Biochemist: The target is the RRM domain of GBP2, an SR-type shuttling mRNA binding protein from Saccharomyces cerevisiae.

Target sequence: FEVFIINLPYSMNWQSLKDMFKECGHVLRADVELDFNGFSRGFGSVIYPTEDEMIRAIDTFNGMEVEGRVLEVREGRF

Starting nanobody, numbered sequentially along the chain: QVQLVETGGGLVQAGGSLRLSCAASGSTSNIVAYGWFRQAPGKEREFVATILSLSGLTYYADSVKGRFTISRDNGKNMVYLQMHSLKPEDTAIYYCAARDLLIPRTDSIYHYWGQGTQVTVSS

In silico complex, binder last:
Amino acid sequence: FEVFIINLPYSMNWQSLKDMFKECGHVLRADVELDFNGFSRGFGSVIYPTEDEMIRAIDTFNGMEVEGRVLEVREGRF
Amino acid sequence: QVQLVETGGGLVQAGGSLRLSCAASGSTSNIVAYGWFRQAPGKEREFVATILSLSGLTYYADSVKGRFTISRDNGKNMVYLQMHSLKPEDTAIYYCAARDLLIPRTDSIYHYWGQGTQVTVSS
């Protein structure tokens, strides 16, 4: 069950994203989208084993302000 | 169902320190994050710091990073903002806020807000 994150702080890497989203469950995978130079594009994804964990993550983090940026957190396409 | 009361504000000279406290009461078991915000005269309210309830991870605005520390005492339902190296531009009303997991997400990020406490930093 994939969660998609928009407007990530550019300082967040995949490890920081994983640590944040562990608040809501067991994180199977966390990715931050990078450009060709290896810099963050401000988008990420997190995968949970269960739908309940995915829903908890959306409810917890969507609209939350992190380092001056307001996160948008949605279901991924599956 | 959650009440937040800030204390610890006051007048301090530049370079000084203050510790703000926020007492949370009521049905706090579903609070997933606490935050501090501030509003200076004639300006919009701005984010200062947040702390996640379970992990204790913290996040700060760039303007306060390295000078302010948000912390929490789980046993007392207290949230703190320790402020060091205060500057005149830190002068504002400081608000404690809380995000409730059970309230449906809208454009509102934090559901519960305190009345605020004034911090004034003189040069």

Structural biologist: Every structure and outcome here is an in silico prediction, not a measurement.

Biochemist: What does L52N+R105K do to the nanobody?

Structural biologist: Leu52 sits in CDR2 and Arg105 in CDR3, with no contacts to assign because the starting design has no reliable pose. The variant is a poorer predicted binder. Its placement is also uncertain, leaving the loss unexplained.

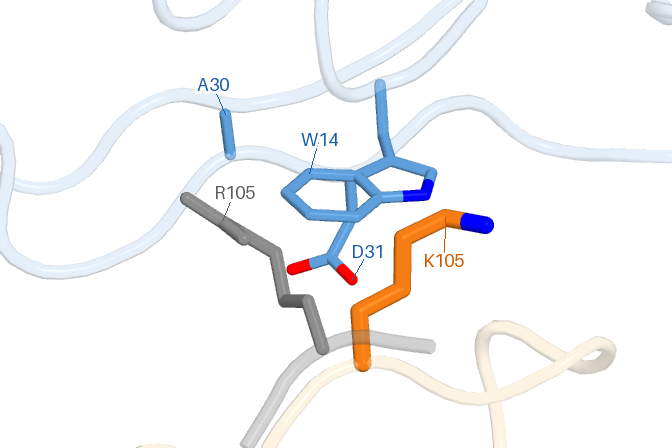
R105K near target Trp14, Ala30 and Asp31, with the old binder overlaid on the new pose (old side chain gray, new orange, target residues blue). Only one of the repeated predictions is pictured each time, with dashes for its possible hydrogen bonds; a bond that most other predictions lack is treated as absent in the text.

Biochemist: And I109V, in CDR3?

Structural biologist: Ile109 has no known partner either. Predicted affinity is essentially unchanged, and the shorter side chain brings no convincing pose.

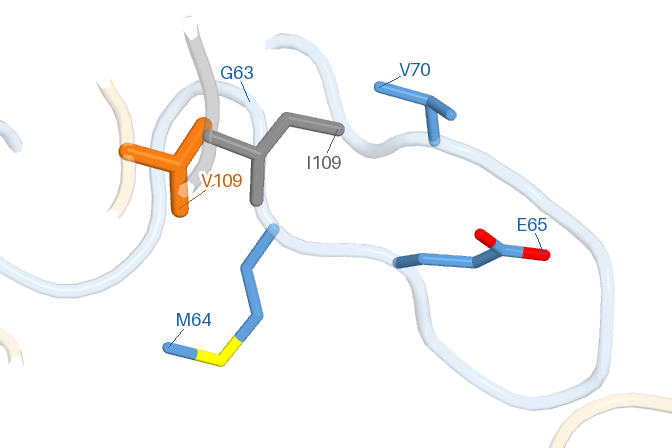
I109V with target Gly63, Met64, Glu65 and Val70.

Biochemist: What about L52V?

Structural biologist: This shortens Leu52, whose contacts are still undefined. It underperforms in silico, with no dependable pose to show why.

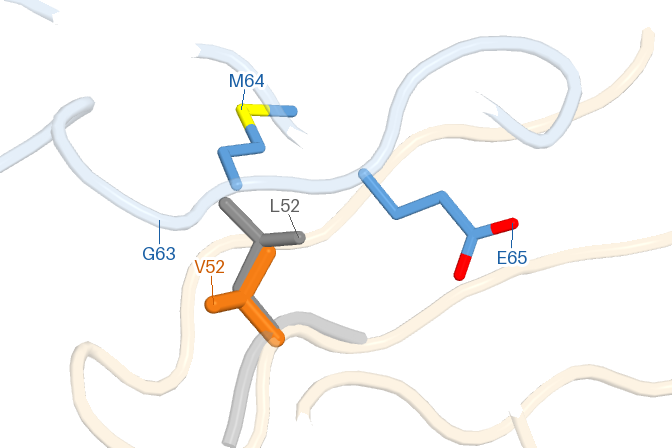
L52V with target Gly63, Met64 and Glu65, the old binder overlaid on the new pose.

Biochemist: How does T50V+I109T fare?

Structural biologist: Neither Thr50 in CDR2 nor Ile109 has an assignable contact. Predicted affinity rises sharply, and this becomes the parent sequence. A credible pose appears, with Thr109 against target Gly63, Glu65 and Val70. Val50 makes no consistent contact and might act by supporting CDR2, but the two effects cannot be separated.

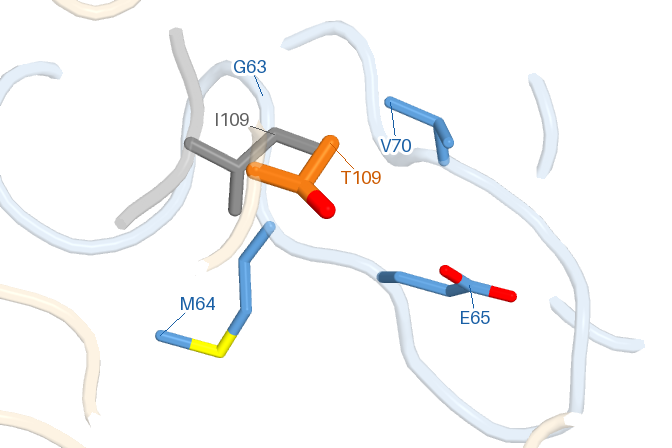
I109T with target Gly63, Met64, Glu65 and Val70.

Biochemist: What happens with S55N+R105Y?

Structural biologist: Ser55 in CDR2 hydrogen-bonds to target Glu23, including through its backbone, while Arg105 forms a salt bridge with target Asp59. The variant is expected to be a much weaker binder. The pose becomes unreliable, perhaps because tyrosine cannot replace the charge pairing or asparagine fits less well.

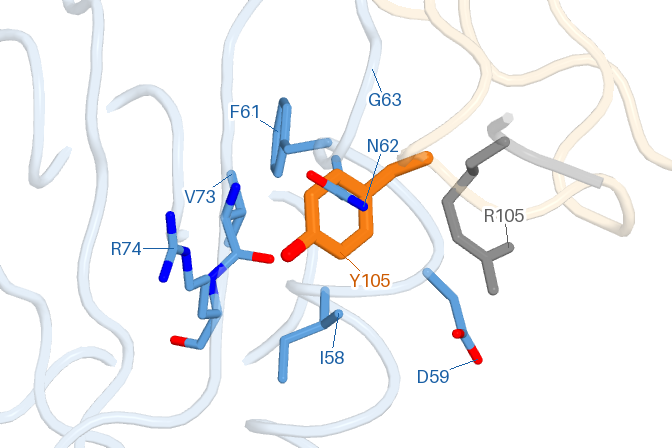
R105Y overlaid on the earlier pose, near target Asp59, Phe61 and Asn62.

Biochemist: And A33M, in CDR1?

Structural biologist: Ala33 rests against target Met64. The variant outperforms in silico and is carried forward. Met33 reaches target Thr60 and the pose shifts: binder Leu52 and Leu57 meet target Met20, and binder Val32 moves from target Thr60 to Glu23. Framework Phe37 and Phe47 lose contacts, but the longer side chain seems to favor better nonpolar packing by CDR2.

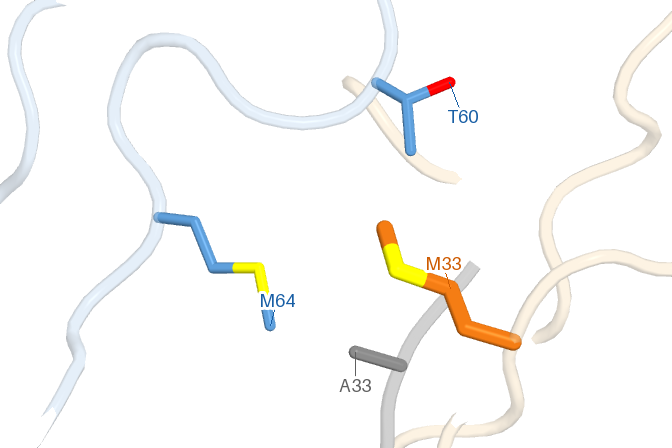
A33M with target Thr60 and Met64.

Biochemist: What comes of S55N+P104K?

Structural biologist: Ser55 still hydrogen-bonds to target Glu23, and Pro104 in CDR3 only grazes target Asp59. Predicted affinity falls steeply. Yet Asn55 keeps the Glu23 bonds and reaches the backbone of target Asp19, while Lys104 forms a salt bridge with Asp59. Binder Leu52 loses target Met20, so disturbed packing or the loss of proline's rigidity may outweigh these gains.

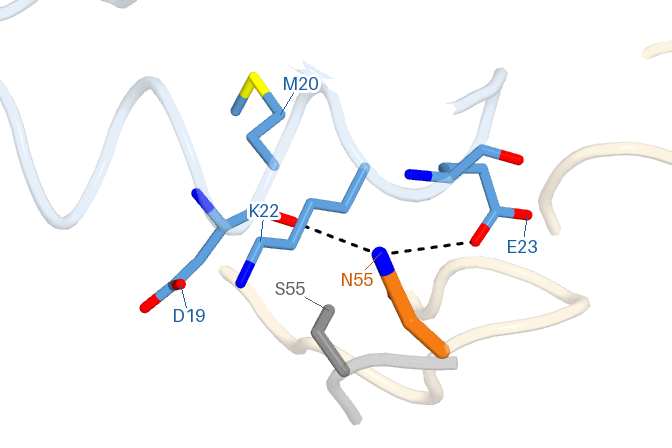
S55N with target Asp19, Met20, Lys22 and Glu23.

Biochemist: And V32R+P104R?

Structural biologist: Val32 in CDR1 lies against target Glu23, with Pro104 at the edge of target Asp59. This is a far poorer predicted binder. Arg32 packs against Glu23 without a salt bridge, Arg104 makes one with Asp59, and binder Thr109 loses target Thr60. Proline may be shaping CDR3, although neither of its replacements is tested alone.

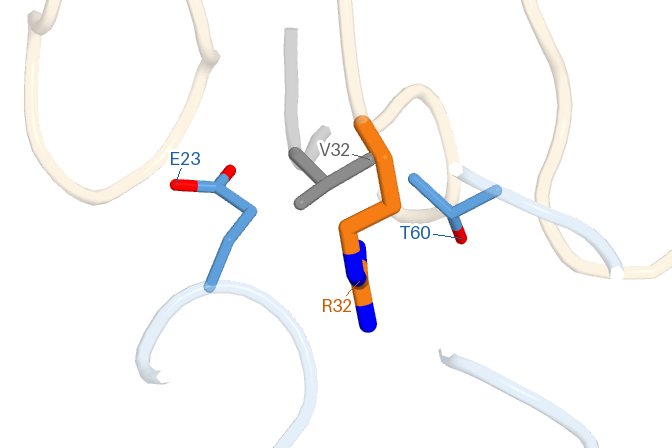
V32R with target Glu23 and Thr60.

Biochemist: What does the round with S53V+L102Y show?

Structural biologist: Ser53 in CDR2 bonds to target Glu23 through its backbone, and Leu102 in CDR3 leans on target Arg56. The variant is expected to be a stronger binder and becomes the parent sequence. Both contacts persist, though binder Leu52 leaves target Met20 and binder Lys65 loses a salt bridge with target Glu67. An aromatic ring may suit arginine's flat, charged group, but Val53 could also contribute.

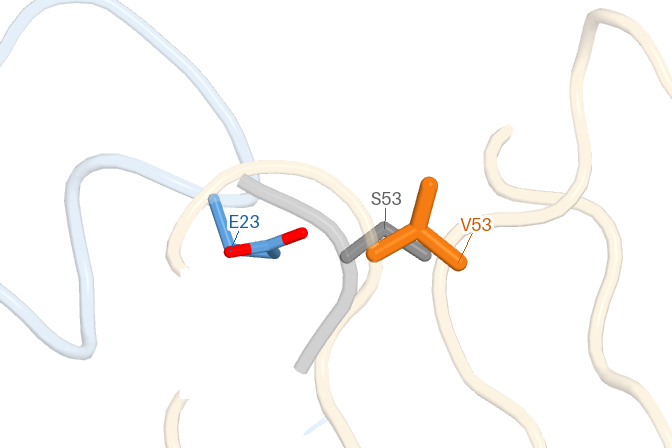
S53V with target Glu23.

Biochemist: What about M33V+L52V?

Structural biologist: In this parent, Met33 touches target Thr60 and Met64, and Leu52 touches target Glu23 and Phe61. The pair underperforms badly in silico. No trustworthy pose remains, plausibly because valines are too short to reach those surfaces.

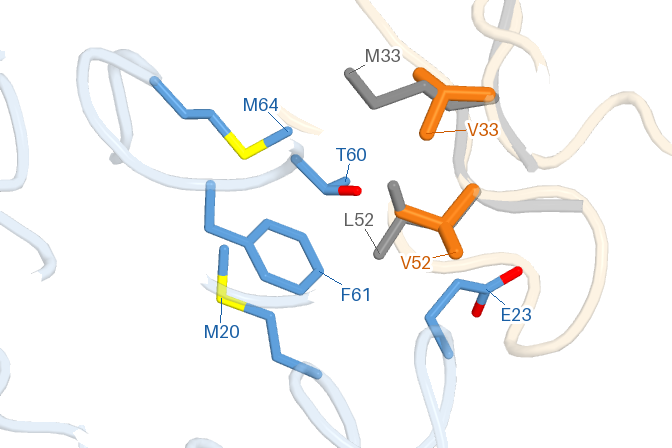
M33V+L52V overlaid on the earlier pose, with target Met20, Glu23, Thr60, Phe61 and Met64.

Biochemist: And T109V?

Structural biologist: Thr109 contacts target Thr60. Predicted affinity holds about level, so the parent stays. Val109 just brushes target Asp59, Thr60 and Asn62, suggesting that threonine's hydroxyl adds little.

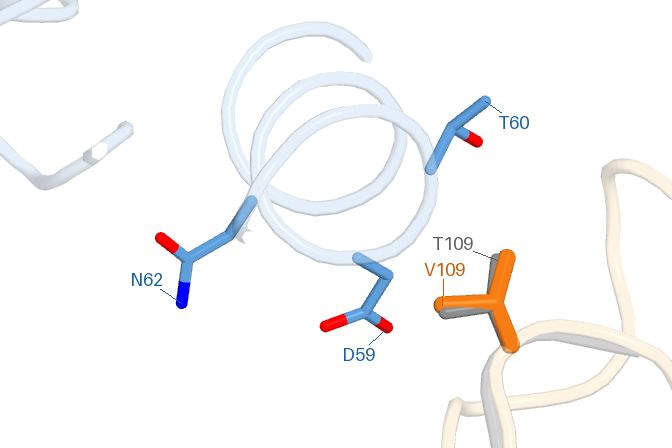
T109V with target Asp59, Thr60 and Asn62.

Biochemist: How about I103L?

Structural biologist: Ile103 in CDR3 has no lasting target contact. The variant performs much the same in silico and is not kept. Leu103 also stays clear of the target, which probably explains the tolerance, although binder Val50 loses target Met64 and binder Arg105 loses its backbone bond to target Asp59.

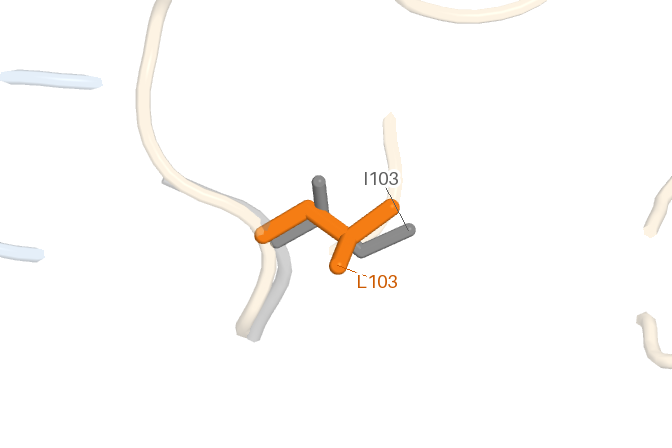
I103L, with no target residue close enough to draw.

Biochemist: What does T109I do?

Structural biologist: It replaces the threonine on target Thr60 with the original isoleucine. The result is a better predicted binder and the new parent sequence. Ile109 packs against target Met64 as binder Val50 lets go of it, probably supplying nonpolar reach that threonine and valine lack. In hindsight, T50V may have driven the earlier gain, though it is never tested alone.

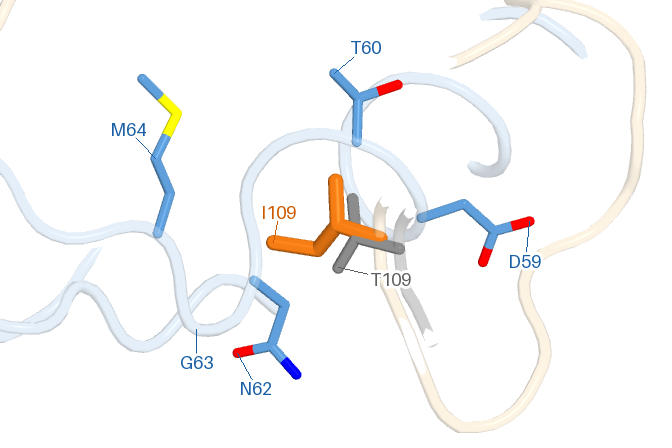
T109I with target Asp59, Thr60, Asn62, Gly63 and Met64.

Biochemist: And R99N+Y102Q, both in CDR3?

Structural biologist: Arg99 lies along target Asp59 and Thr60, hydrogen-bonding to the latter, while Tyr102 covers target Arg56. Predicted affinity falls a long way. Asn99 scarcely reaches Thr60, Gln102 has no stable partner, and binder Val53 loses its bond to target Glu23. Despite new contacts elsewhere, the smaller polar side chains apparently cannot hold this helix.

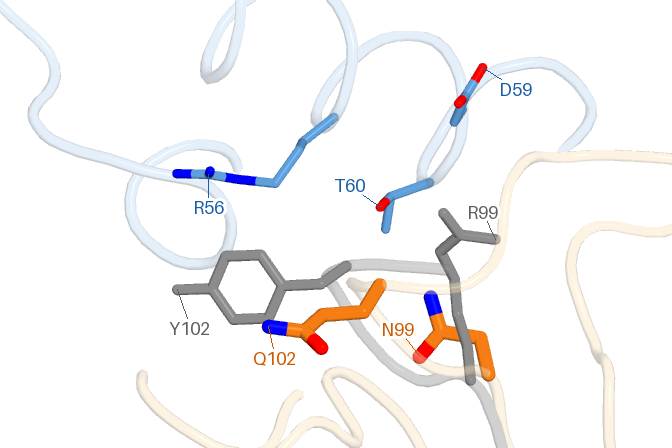
R99N+Y102Q with target Arg56, Asp59 and Thr60.

Biochemist: What about L52N alone?

Structural biologist: Leu52 now nestles among target Met20, Glu23 and Phe61. The variant is expected to be a far weaker binder, and it has no reliable pose. Asparagine is similar in size but polar. Since valine also fares poorly in silico, this site seems to need both length and hydrophobicity.

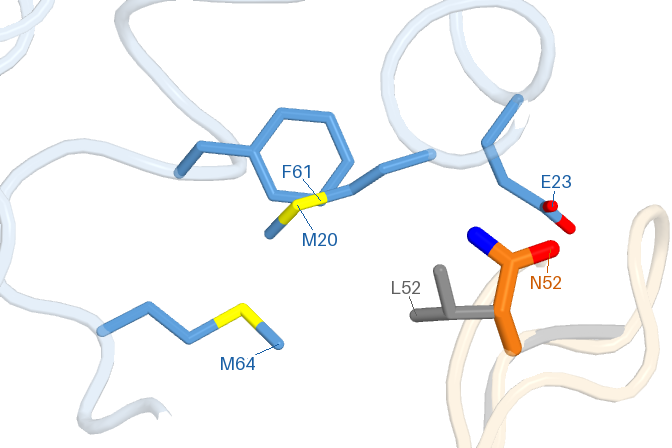
L52N overlaid on the earlier pose, with target Met20, Glu23, Phe61 and Met64.

Biochemist: And V53T+Y59R?

Structural biologist: Val53 makes its backbone bond to target Glu23, and binder Tyr59 in CDR2 spans target Met20, Met64 and Val66. The variant strongly underperforms in silico. Thr53 preserves the bond, but Arg59 retains only Val66, and binder Leu52 loses target Phe61. Removing the ring from a nonpolar patch is the likelier cause, though the substitutions are not separated.

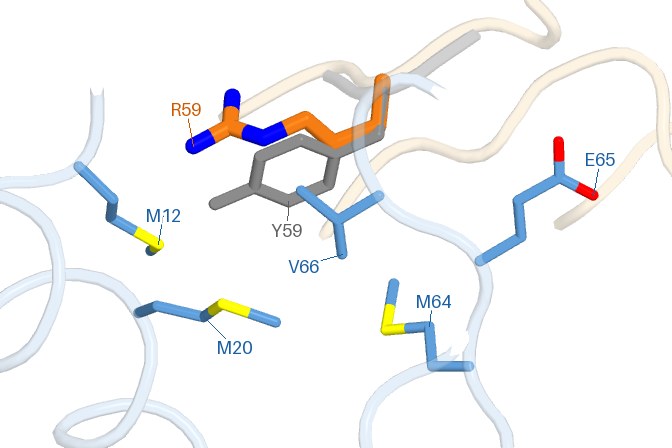
Y59R with target Met12, Met20, Met64, Glu65 and Val66.

Biochemist: Which design is best overall?

Structural biologist: The parent left by T109I, which differs from the start by A33M+T50V+S53V+L102Y. It is a far better predicted binder, with a confidently modelled interface.

Final sequence: QVQLVETGGGLVQAGGSLRLSCAASGSTSNIVMYGWFRQAPGKEREFVAVILVLSGLTYYADSVKGRFTISRDNGKNMVYLQMHSLKPEDTAIYYCAARDLYIPRTDSIYHYWGQGTQVTVSS

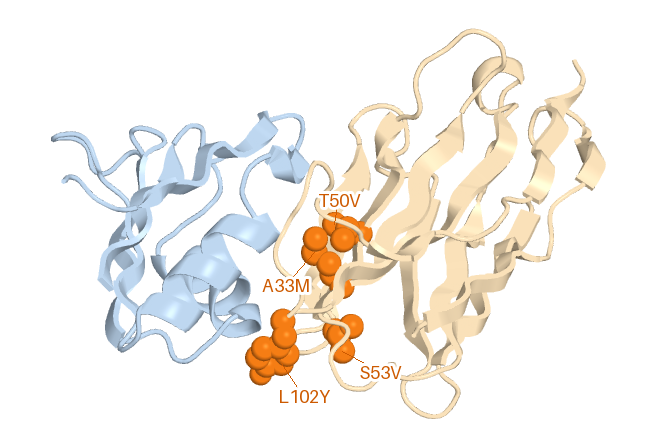
The final complex, target pale blue and binder pale orange, with side chains that differ from the start as orange spheres.

Biochemist: So what does this target want from a binder?

Structural biologist: The predictions favor nonpolar coverage of target Met20, Phe61, Met64 and Val66, supplied by binder Leu52, Leu57, Tyr59 and Ile109, with the long binder Met33 on target Thr60. Target Glu23 takes hydrogen bonds from the backbone of binder residues 53 to 55 and from the small Ser55 side chain. On the other helix, binder Arg99 and Arg105 offer reach and hydrogen bonding around target Asp59, Thr60 and Asn62, while binder Leu101 and Tyr102 pack against target Arg56.

The clearest thing to avoid is a shorter or polar residue at binder position 52. Paired substitutions also argue, less directly, against shortening binder Met33 or Arg99, losing the rings of binder Tyr59 or Tyr102, and replacing binder Ser55 or Pro104. In these predictions, an added salt bridge does not guarantee stronger binding, and preserving the packing appears to matter more.